The starting design was a 116-residue nanobody (VHH) modelled against a Rap1a immunity protein domain-containing protein from a Rhodospirillaceae bacterium. It lay across the end of a target helix and two stretches of loop, using all three complementarity-determining regions (CDRs) and part of its framework.

Target sequence: MKNLLFLLLIFLQFTNSAIASHMDKELFLEITKTGDSRKQKFLGIYLRGLLHGLESANISLLKNEGRELYCNPHTAALSTAWLEENLLDYIVKYPTIPNSISIGILSYYVLTEKFPCPKTADF

Starting nanobody: QVQLVESGGGLVRTGGSLRLSCAASGSTSSFLQVKWYRQAPGLQREWIATIYFDGGTIYASSVEGRFTGSRENEETVYLYLNNLEPEDTAVYYCEVWLEGENVAYWGQGTQVTVSS

A model of the two together, with the target as the first chain:
Amino acid sequence: MKNLLFLLLIFLQFTNSAIASHMDKELFLEITKTGDSRKQKFLGIYLRGLLHGLESANISLLKNEGRELYCNPHTAALSTAWLEENLLDYIVKYPTIPNSISIGILSYYVLTEKFPCPKTADF
Amino acid sequence: QVQLVESGGGLVRTGGSLRLSCAASGSTSSFLQVKWYRQAPGLQREWIATIYFDGGTIYASSVEGRFTGSRENEETVYLYLNNLEPEDTAVYYCEVWLEGENVAYWGQGTQVTVSS
């Protein structure tokens, strides 16, 4: 009985400690400052996936609900270099951002700040 | 004063085509983005197309393949309506986002009526 409860608590600790699969601010800054070429390539692939995901979600909302998360006036895809630069600028602009925040969330904030949607006058 | 005017609506039969236009007067700013909406009687306004600054377009699933948007110039945009169906009957509006502004402008709308 006691050994089973102890094993259950250990199991719950492992499930609660599952390795996060996302990049946070701390890791992003580490790679940009001191990352070797392999880590820099990984960052580029990660940011490309993030941009594609956010762009796809934005298009899906537009097509199905007629609304957007952010309003890019152009159709050209944003580059990973653009996103990296603007993530760095955003972090400098807001120094109180927690180190544990997802760069997915920060990327969403970057997009909404850079590409705000216009207010629509009422009908 | 910026004045937006939609035009080109009318009565057509099923399978017919129309060209709508959206033009501004009183502005020197480029159309940063143009959105087309429509509103049928008793229904909520529906987004149908976006025409981007670079000429790119995206369409609602309900009209994709039938409707085509294009820019004529900095102050005029067209929407080509092809293979029209009775459910396309609505008042069509353009919403224009002008470069350097954070408020979009609406036109008065143009009526499209598709008969069976």

Residues are numbered sequentially along each chain, not by an antibody scheme. The binder's Trp47 and Ile58 rested on the helix around target Leu62 and Lys63, while CDR2 residues 52 to 54 met the loop from target Pro73 to Thr75. CDR3 formed backbone hydrogen bonds with target Lys119, and framework residues Arg45, Tyr93 and Trp106 gathered around target Phe123.

At each step, a script made replacements in the best design so far, called the incumbent. All structures and outcomes described here are computational predictions, untested by experiment.

## Step 1: Positions 33 and 53

Gln33Arg/Phe53Tyr was predicted to be advantageous and became the incumbent. In CDR1, Gln33 had only grazed the target, whereas arginine formed a salt bridge with target Glu68 and reached Pro118. In CDR2, Tyr53 kept the backbone hydrogen bond to target Pro73 and the contact with His74, and added packing against Pro73. The new charge pair is a plausible source of the gain, although neither replacement was tried alone.

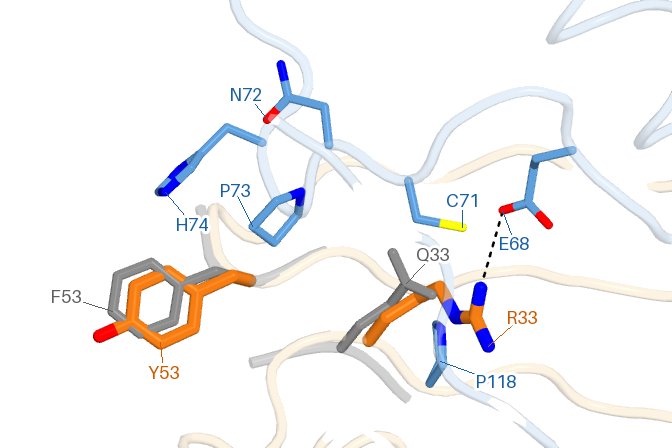
Gln33Arg/Phe53Tyr near target Glu68, Pro73, His74 and Pro118, with old side chains in gray, new ones in orange and target residues in blue. Here and below, any dashes link polar atoms that lie close in one sampled model; only those that persist from model to model count as bonds in the text.

## Step 2: Positions 54 and 104

Asp54Tyr/Ala104Phe was computed to be strongly unfavorable. Asp54 in CDR2 had hydrogen-bonded to target Thr75, and Ala104 in CDR3 to the backbone of target Lys119 and Ala121. The variant could not be placed reliably on the target. A large ring may have disturbed either site, but the pairing concealed which.

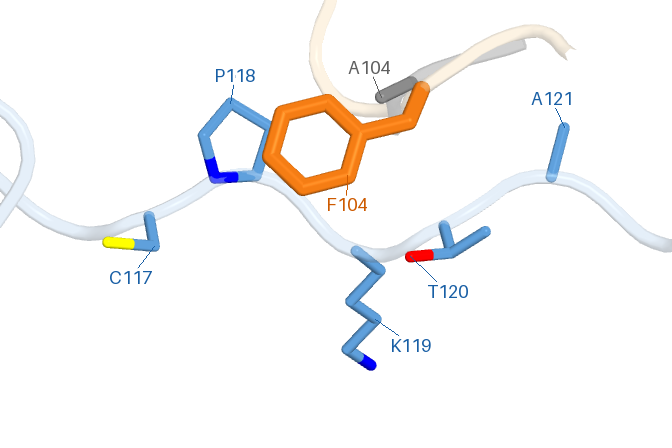
Ala104Phe beside target residues Cys117 to Ala121.

## Step 3: Positions 32 and 104

Leu32Asp/Ala104Glu was predicted to be severely damaging, and gave no dependable model of the complex. Leu32 in CDR1 had brushed target Pro73, and Ala104 had lain against target Pro118. Proline rings offer nothing to compensate a carboxylate for lost water, which could have penalized either replacement.

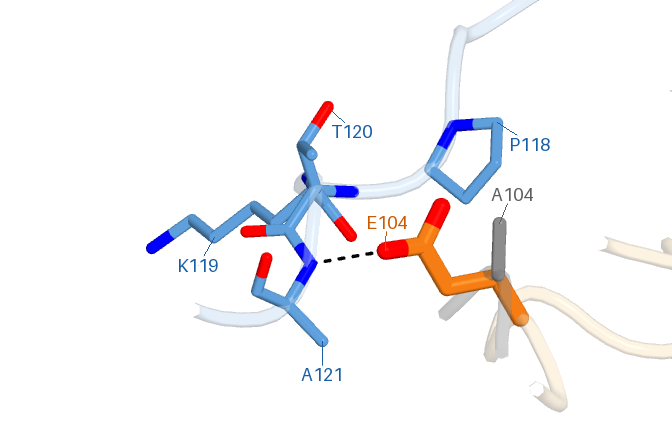
Ala104Glu beside target residues Pro118 to Ala121.

## Step 4: Position 58

Ile58Tyr was computed to be favorable and was carried forward. This CDR2 position stayed against target Ile59 and Leu62 but gave up Lys63. Nearby, the binder's Tyr52 gained contact with target Leu62 and a hydrogen bond to Glu68, and its Leu32 settled against target Pro73. The broad ring may have suited the helix surface while also seating other binder residues better.

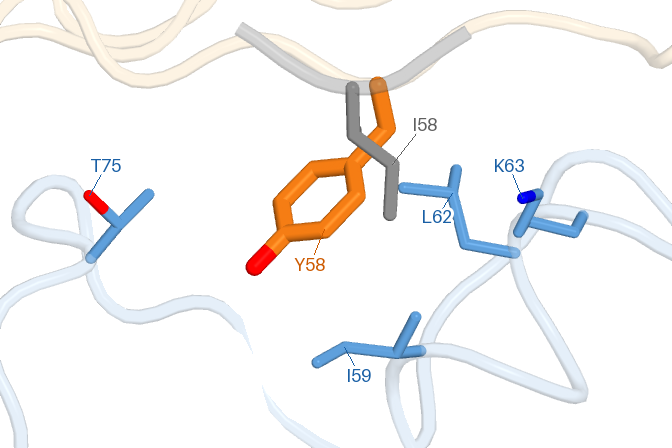
Ile58Tyr with target Ile59, Leu62, Lys63 and Thr75.

## Step 5: Positions 54 and 97

Asp54Ser/Trp97Phe was predicted to be highly damaging. Asp54 had hydrogen-bonded to target Thr75 and Ala76, while Trp97 in CDR3 had spanned target Cys71, Pro73 and Pro118, linking the two loops. Smaller side chains might have fallen short of these partners, but the variant's placement was too uncertain to tell.

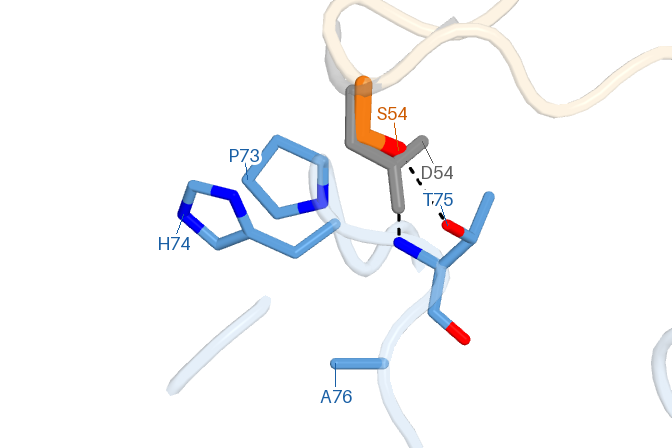
Asp54Ser beside target residues Pro73 to Ala76.

## Step 6: Positions 58 and 103

Tyr58Val/Val103Tyr was computed to be markedly unfavorable. Valine touched the same helix residues as the original isoleucine, and the binder's Tyr52 lost the contacts acquired in step 4. In CDR3, Tyr103 leaned on target Lys119, which Val103 had scarcely reached. Reversal of the earlier gain is a reasonable explanation, though Tyr103 may have contributed.

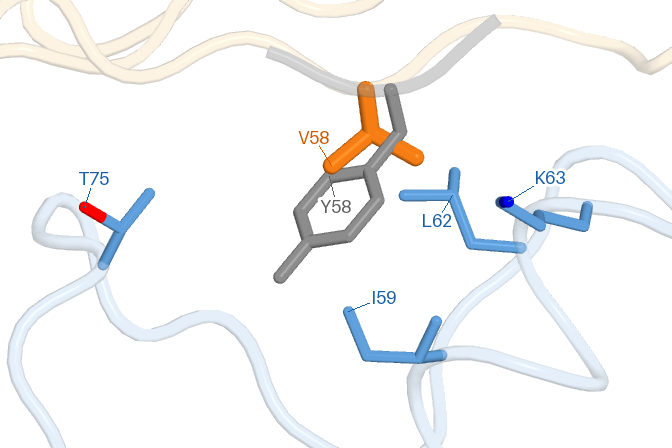
Tyr58Val with target Ile59, Leu62 and Lys63.

## Step 7: Positions 52 and 58

The double replacement Tyr52Ser/Tyr58His was predicted to be severely damaging, and no credible binding arrangement emerged. Both tyrosines had covered target Leu62, and Tyr52 had also engaged target Glu68, Pro73 and Thr75. Two smaller, polar residues probably left the leucine without enough hydrophobic cover.

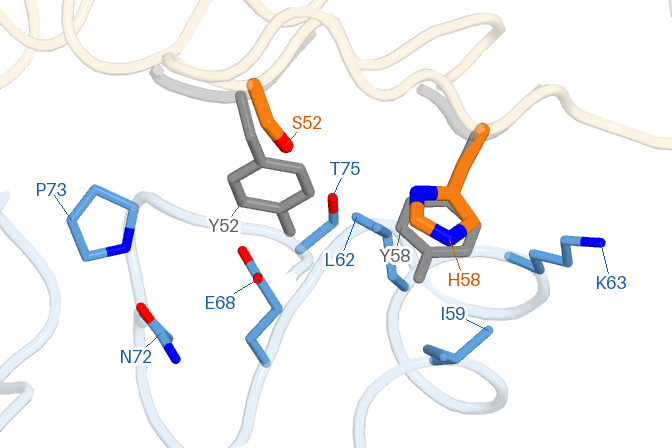
Tyr52Ser/Tyr58His among target Ile59, Leu62, Glu68, Pro73 and Thr75.

## Step 8: Position 95

On its own, Glu95His was computed to be strongly unfavorable. The CDR3 glutamate had hydrogen-bonded to target Thr120, and without it the complex was poorly defined. Histidine can also form hydrogen bonds, but presumably could not reproduce the reach, geometry or charge of the carboxylate.

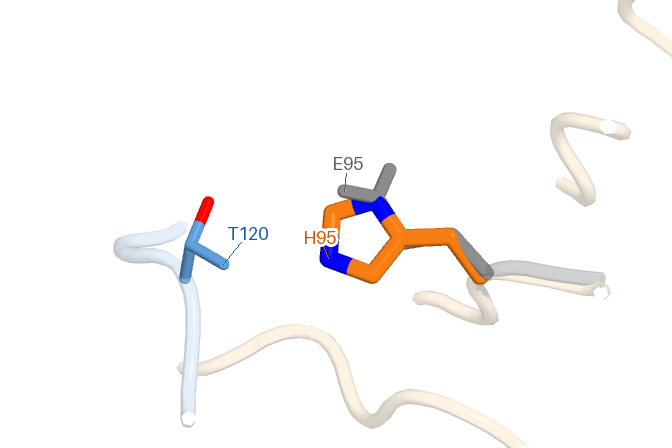
Glu95His beside target Thr120.

## Step 9: Positions 52 and 57

Tyr52Leu/Thr57Val was predicted to be advantageous, and both CDR2 replacements entered the incumbent. Leu52 retained only the contact with target Leu62, and position 57 had no stable target contact before or after. The binder's Arg33 left target Pro118 and gained hydrogen bonds to the backbone of Asn72 and Pro73. Its Trp47 exchanged target Leu62 for Glu65, and its Lys35 lost a salt bridge to target Glu68.

Leucine may have preserved the useful hydrophobic contact while leaving room for Arg33 to engage the loop. An indirect contribution from Val57, whose side chain suits a β-strand, could not be excluded.

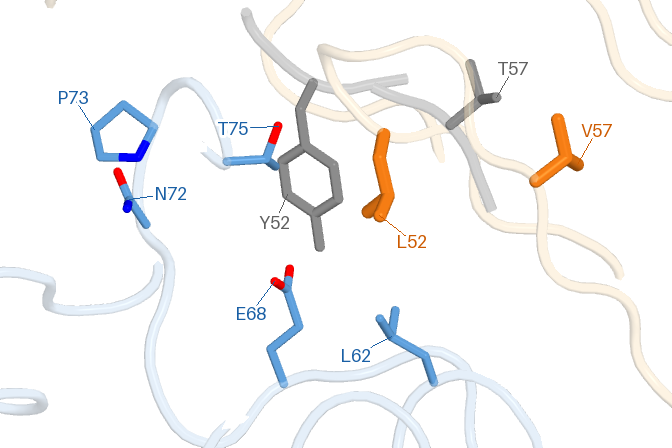
Tyr52Leu/Thr57Val with target Leu62, Glu68, Asn72 and Pro73.

## Step 10: Position 53

Tyr53Ile was computed to be highly unfavorable, leaving the binder's position unresolved. The tyrosine had rested against target His74, as had the original phenylalanine. This suggested that a flat aromatic face suited the histidine better than a branched aliphatic group.

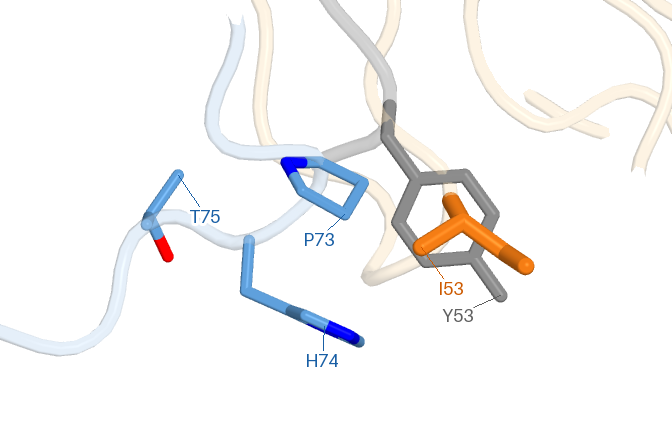
Tyr53Ile beside target Pro73, His74 and Thr75.

## Step 11: Position 102

In CDR3, Asn102Leu was predicted to be severely damaging and yielded no trustworthy complex. Asn102 had bonded to target Lys119 backbone to backbone, which leucine could in principle also do, so the contacts did not explain the result. Asparagine may have supported the local loop conformation.

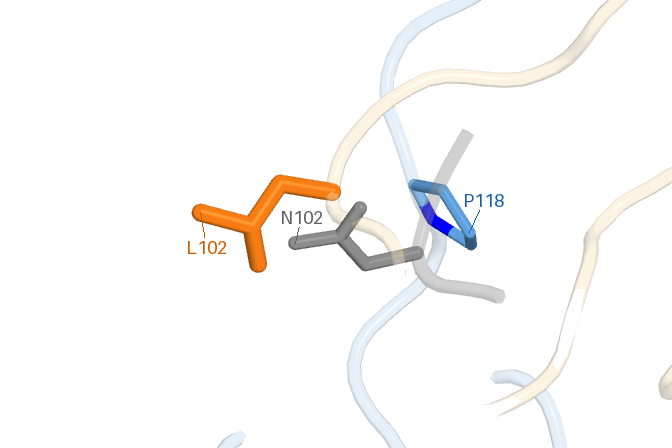
Asn102Leu near target Pro118.

## Step 12: Positions 50 and 54

Thr50His/Asp54His was computed to be strongly unfavorable. In CDR2, His50 kept the threonine's contact with target Leu62 and its hydrogen bond to the Gly66 backbone. Asp54 by now only skimmed target Thr75, whereas His54 lay against target His74 and Thr75 and bonded to the His74 backbone. The binder's Trp106 traded target Thr120 for Asp122. These contacts gave no clear reason for the loss, a reminder that added interactions need not improve a design.

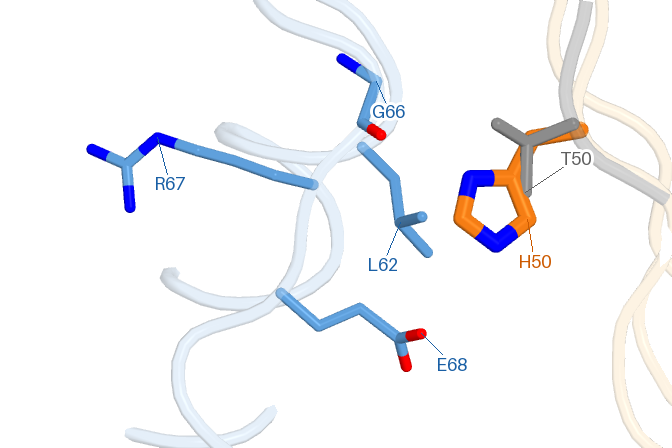
Thr50His with target Leu62, Gly66, Arg67 and Glu68.

## Step 13: Position 99

Glu99Gln was predicted to be highly damaging. In the incumbent, this CDR3 glutamate hydrogen-bonded to target His74, while the variant had no well-supported placement. Because glutamine is nearly the same size, the negative charge, or the stronger hydrogen bond it allows, appeared to matter.

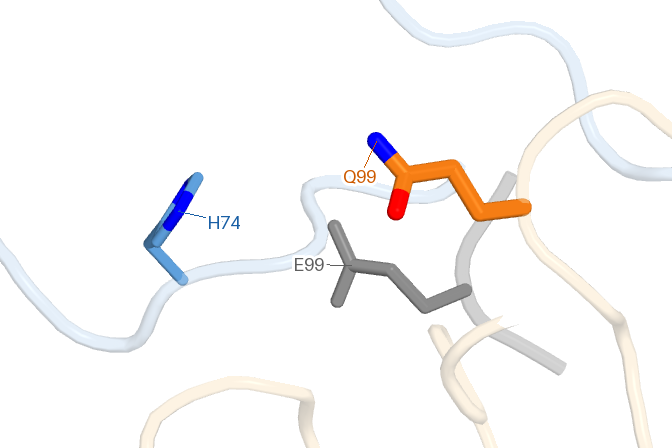
Glu99Gln beside target His74.

## Step 14: Positions 35 and 58

Together, Lys35Gln/Tyr58Arg were computed to be markedly unfavorable. Gln35 in CDR1 lost the lysine's hydrogen bond to the target Gly66 backbone, and Arg58 kept target Leu62 but not Lys63. The binder's Thr50 and Arg33 also lost bonds to the target backbone, although its Trp47 and Arg33 gained packing. Either the weakened polar network or a positive charge near target Lys63 could have been responsible.

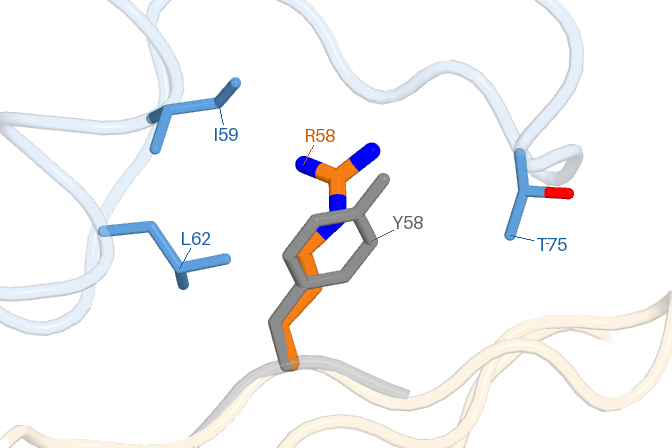
Tyr58Arg with target Ile59, Leu62 and Thr75, the old binder superimposed on the new pose.

## Step 15: Position 33

Arg33Gly was predicted to be severely damaging, with no reliable structure for the complex. It removed the side chain that paired with target Glu68 and bonded to the backbone of Asn72 and Pro73. This supported an anchoring role for the arginine, though glycine may also have loosened CDR1.

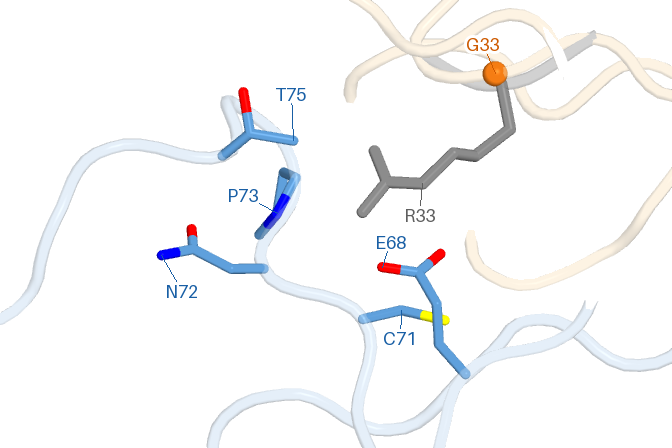
Arg33Gly with target Glu68, Asn72 and Pro73, the variant superimposed on the earlier design's pose.

## Step 16: Tyrosine at position 104

Ala104Tyr was predicted to be tolerated, with essentially no change, so the incumbent kept alanine. Tyrosine preserved the contact with target Pro118 and the backbone bond to Lys119, and added packing on Thr120. The backbone bond to target Ala121 disappeared, as did the binder's Val103 contact with that residue, so gains and losses may have cancelled. In hindsight, this cast suspicion on Asp54Tyr in step 2, albeit in a different incumbent.

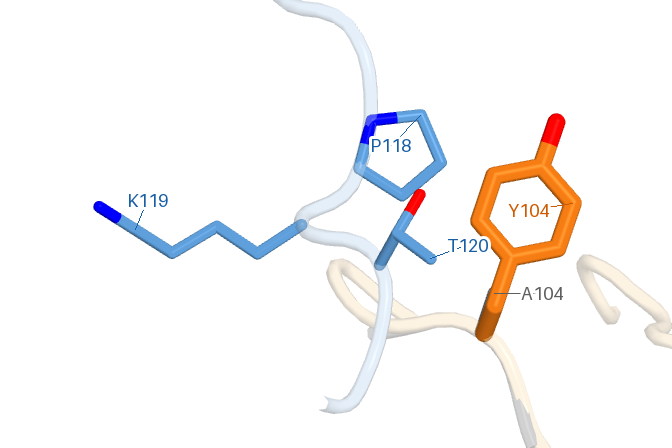
Ala104Tyr beside target Pro118, Lys119 and Thr120.

## Step 17: Tryptophan at position 104

Ala104Trp was computed to be strongly unfavorable. Tryptophan still touched target Pro118 but lost the backbone bonds to Lys119 and Ala121. Farther away, the binder's Trp47, Thr50 and Leu52 lost contacts around the end of the target helix. Since tyrosine had been accommodated, the wider indole probably exceeded the available space and shifted the binder.

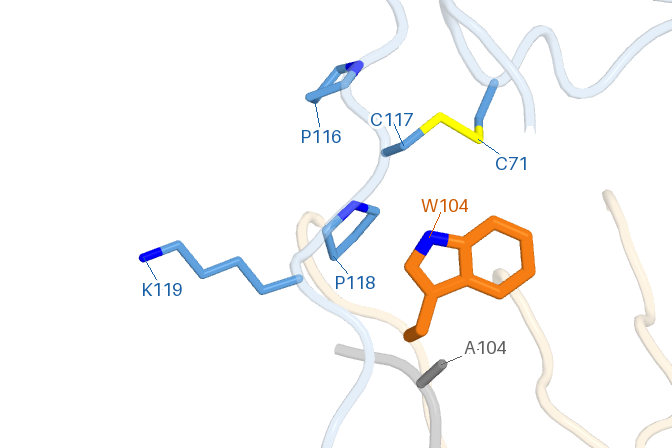
Ala104Trp with target Cys71 and Pro116 to Lys119.

## Step 18: Positions 53 and 58

Tyr53Leu/Tyr58Trp was predicted to be highly damaging, and its binding mode remained uncertain. Tyr53 had contacted target His74, and Tyr58 target Leu62 and Lys63. Losing the aromatic ring at position 53 echoed step 10 and might have been enough, so the effect of Trp58 could not be judged.

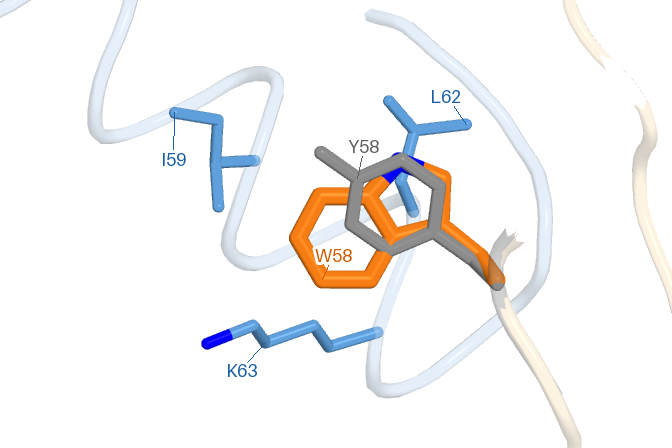
Tyr58Trp with target Ile59, Leu62 and Lys63, the variant superimposed on the earlier design's pose.

## The resulting design and the target's preferences

The best design was the incumbent from step 9, carrying Gln33Arg/Tyr52Leu/Phe53Tyr/Thr57Val/Ile58Tyr. It was computed to be far more favorable than the start, and its interface was modelled with confidence.

Final nanobody: QVQLVESGGGLVRTGGSLRLSCAASGSTSSFLRVKWYRQAPGLQREWIATILYDGGVYYASSVEGRFTGSRENEETVYLYLNNLEPEDTAVYYCEVWLEGENVAYWGQGTQVTVSS

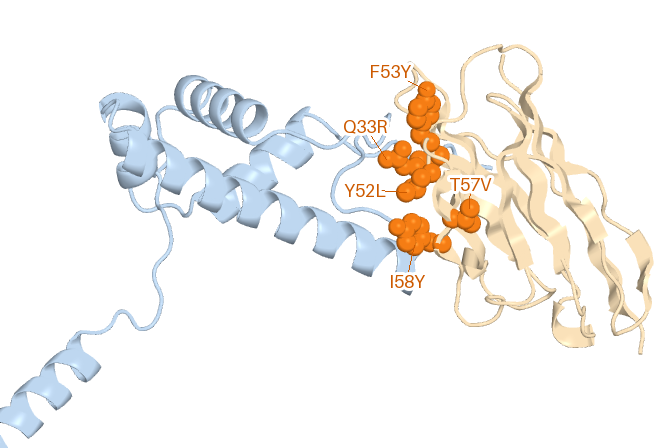
The final complex, with the target in pale blue, the binder in pale orange and side chains that differ from the start as orange spheres.

At the target's central loop, the predictions favored arginine at binder position 33 to engage target Glu68 and the nearby backbone, with an aromatic ring at 53 and glutamate at 99 facing target His74. At the helix, they favored binder Tyr58 and Leu52 over target Leu62, although Leu52 was tried only with Val57. The binder's Lys35 and Thr50 held the adjacent target Gly66 backbone.

Along the target's C-terminal stretch, the favored binder kept Glu95 for target Thr120, with Asn102 and Ala104 pairing backbone to backbone. Its Trp97 bridged the two loops, and its Arg45, Tyr93 and Trp106, which were never varied, surrounded target Phe123.

The predictions argued most directly against glycine at binder position 33, isoleucine at 53, histidine at 95, glutamine at 99, leucine at 102 and tryptophan at 104, where tyrosine was tolerated. Every replacement of the binder's Asp54 also fared badly, but always alongside another change, so the case for keeping it was weaker.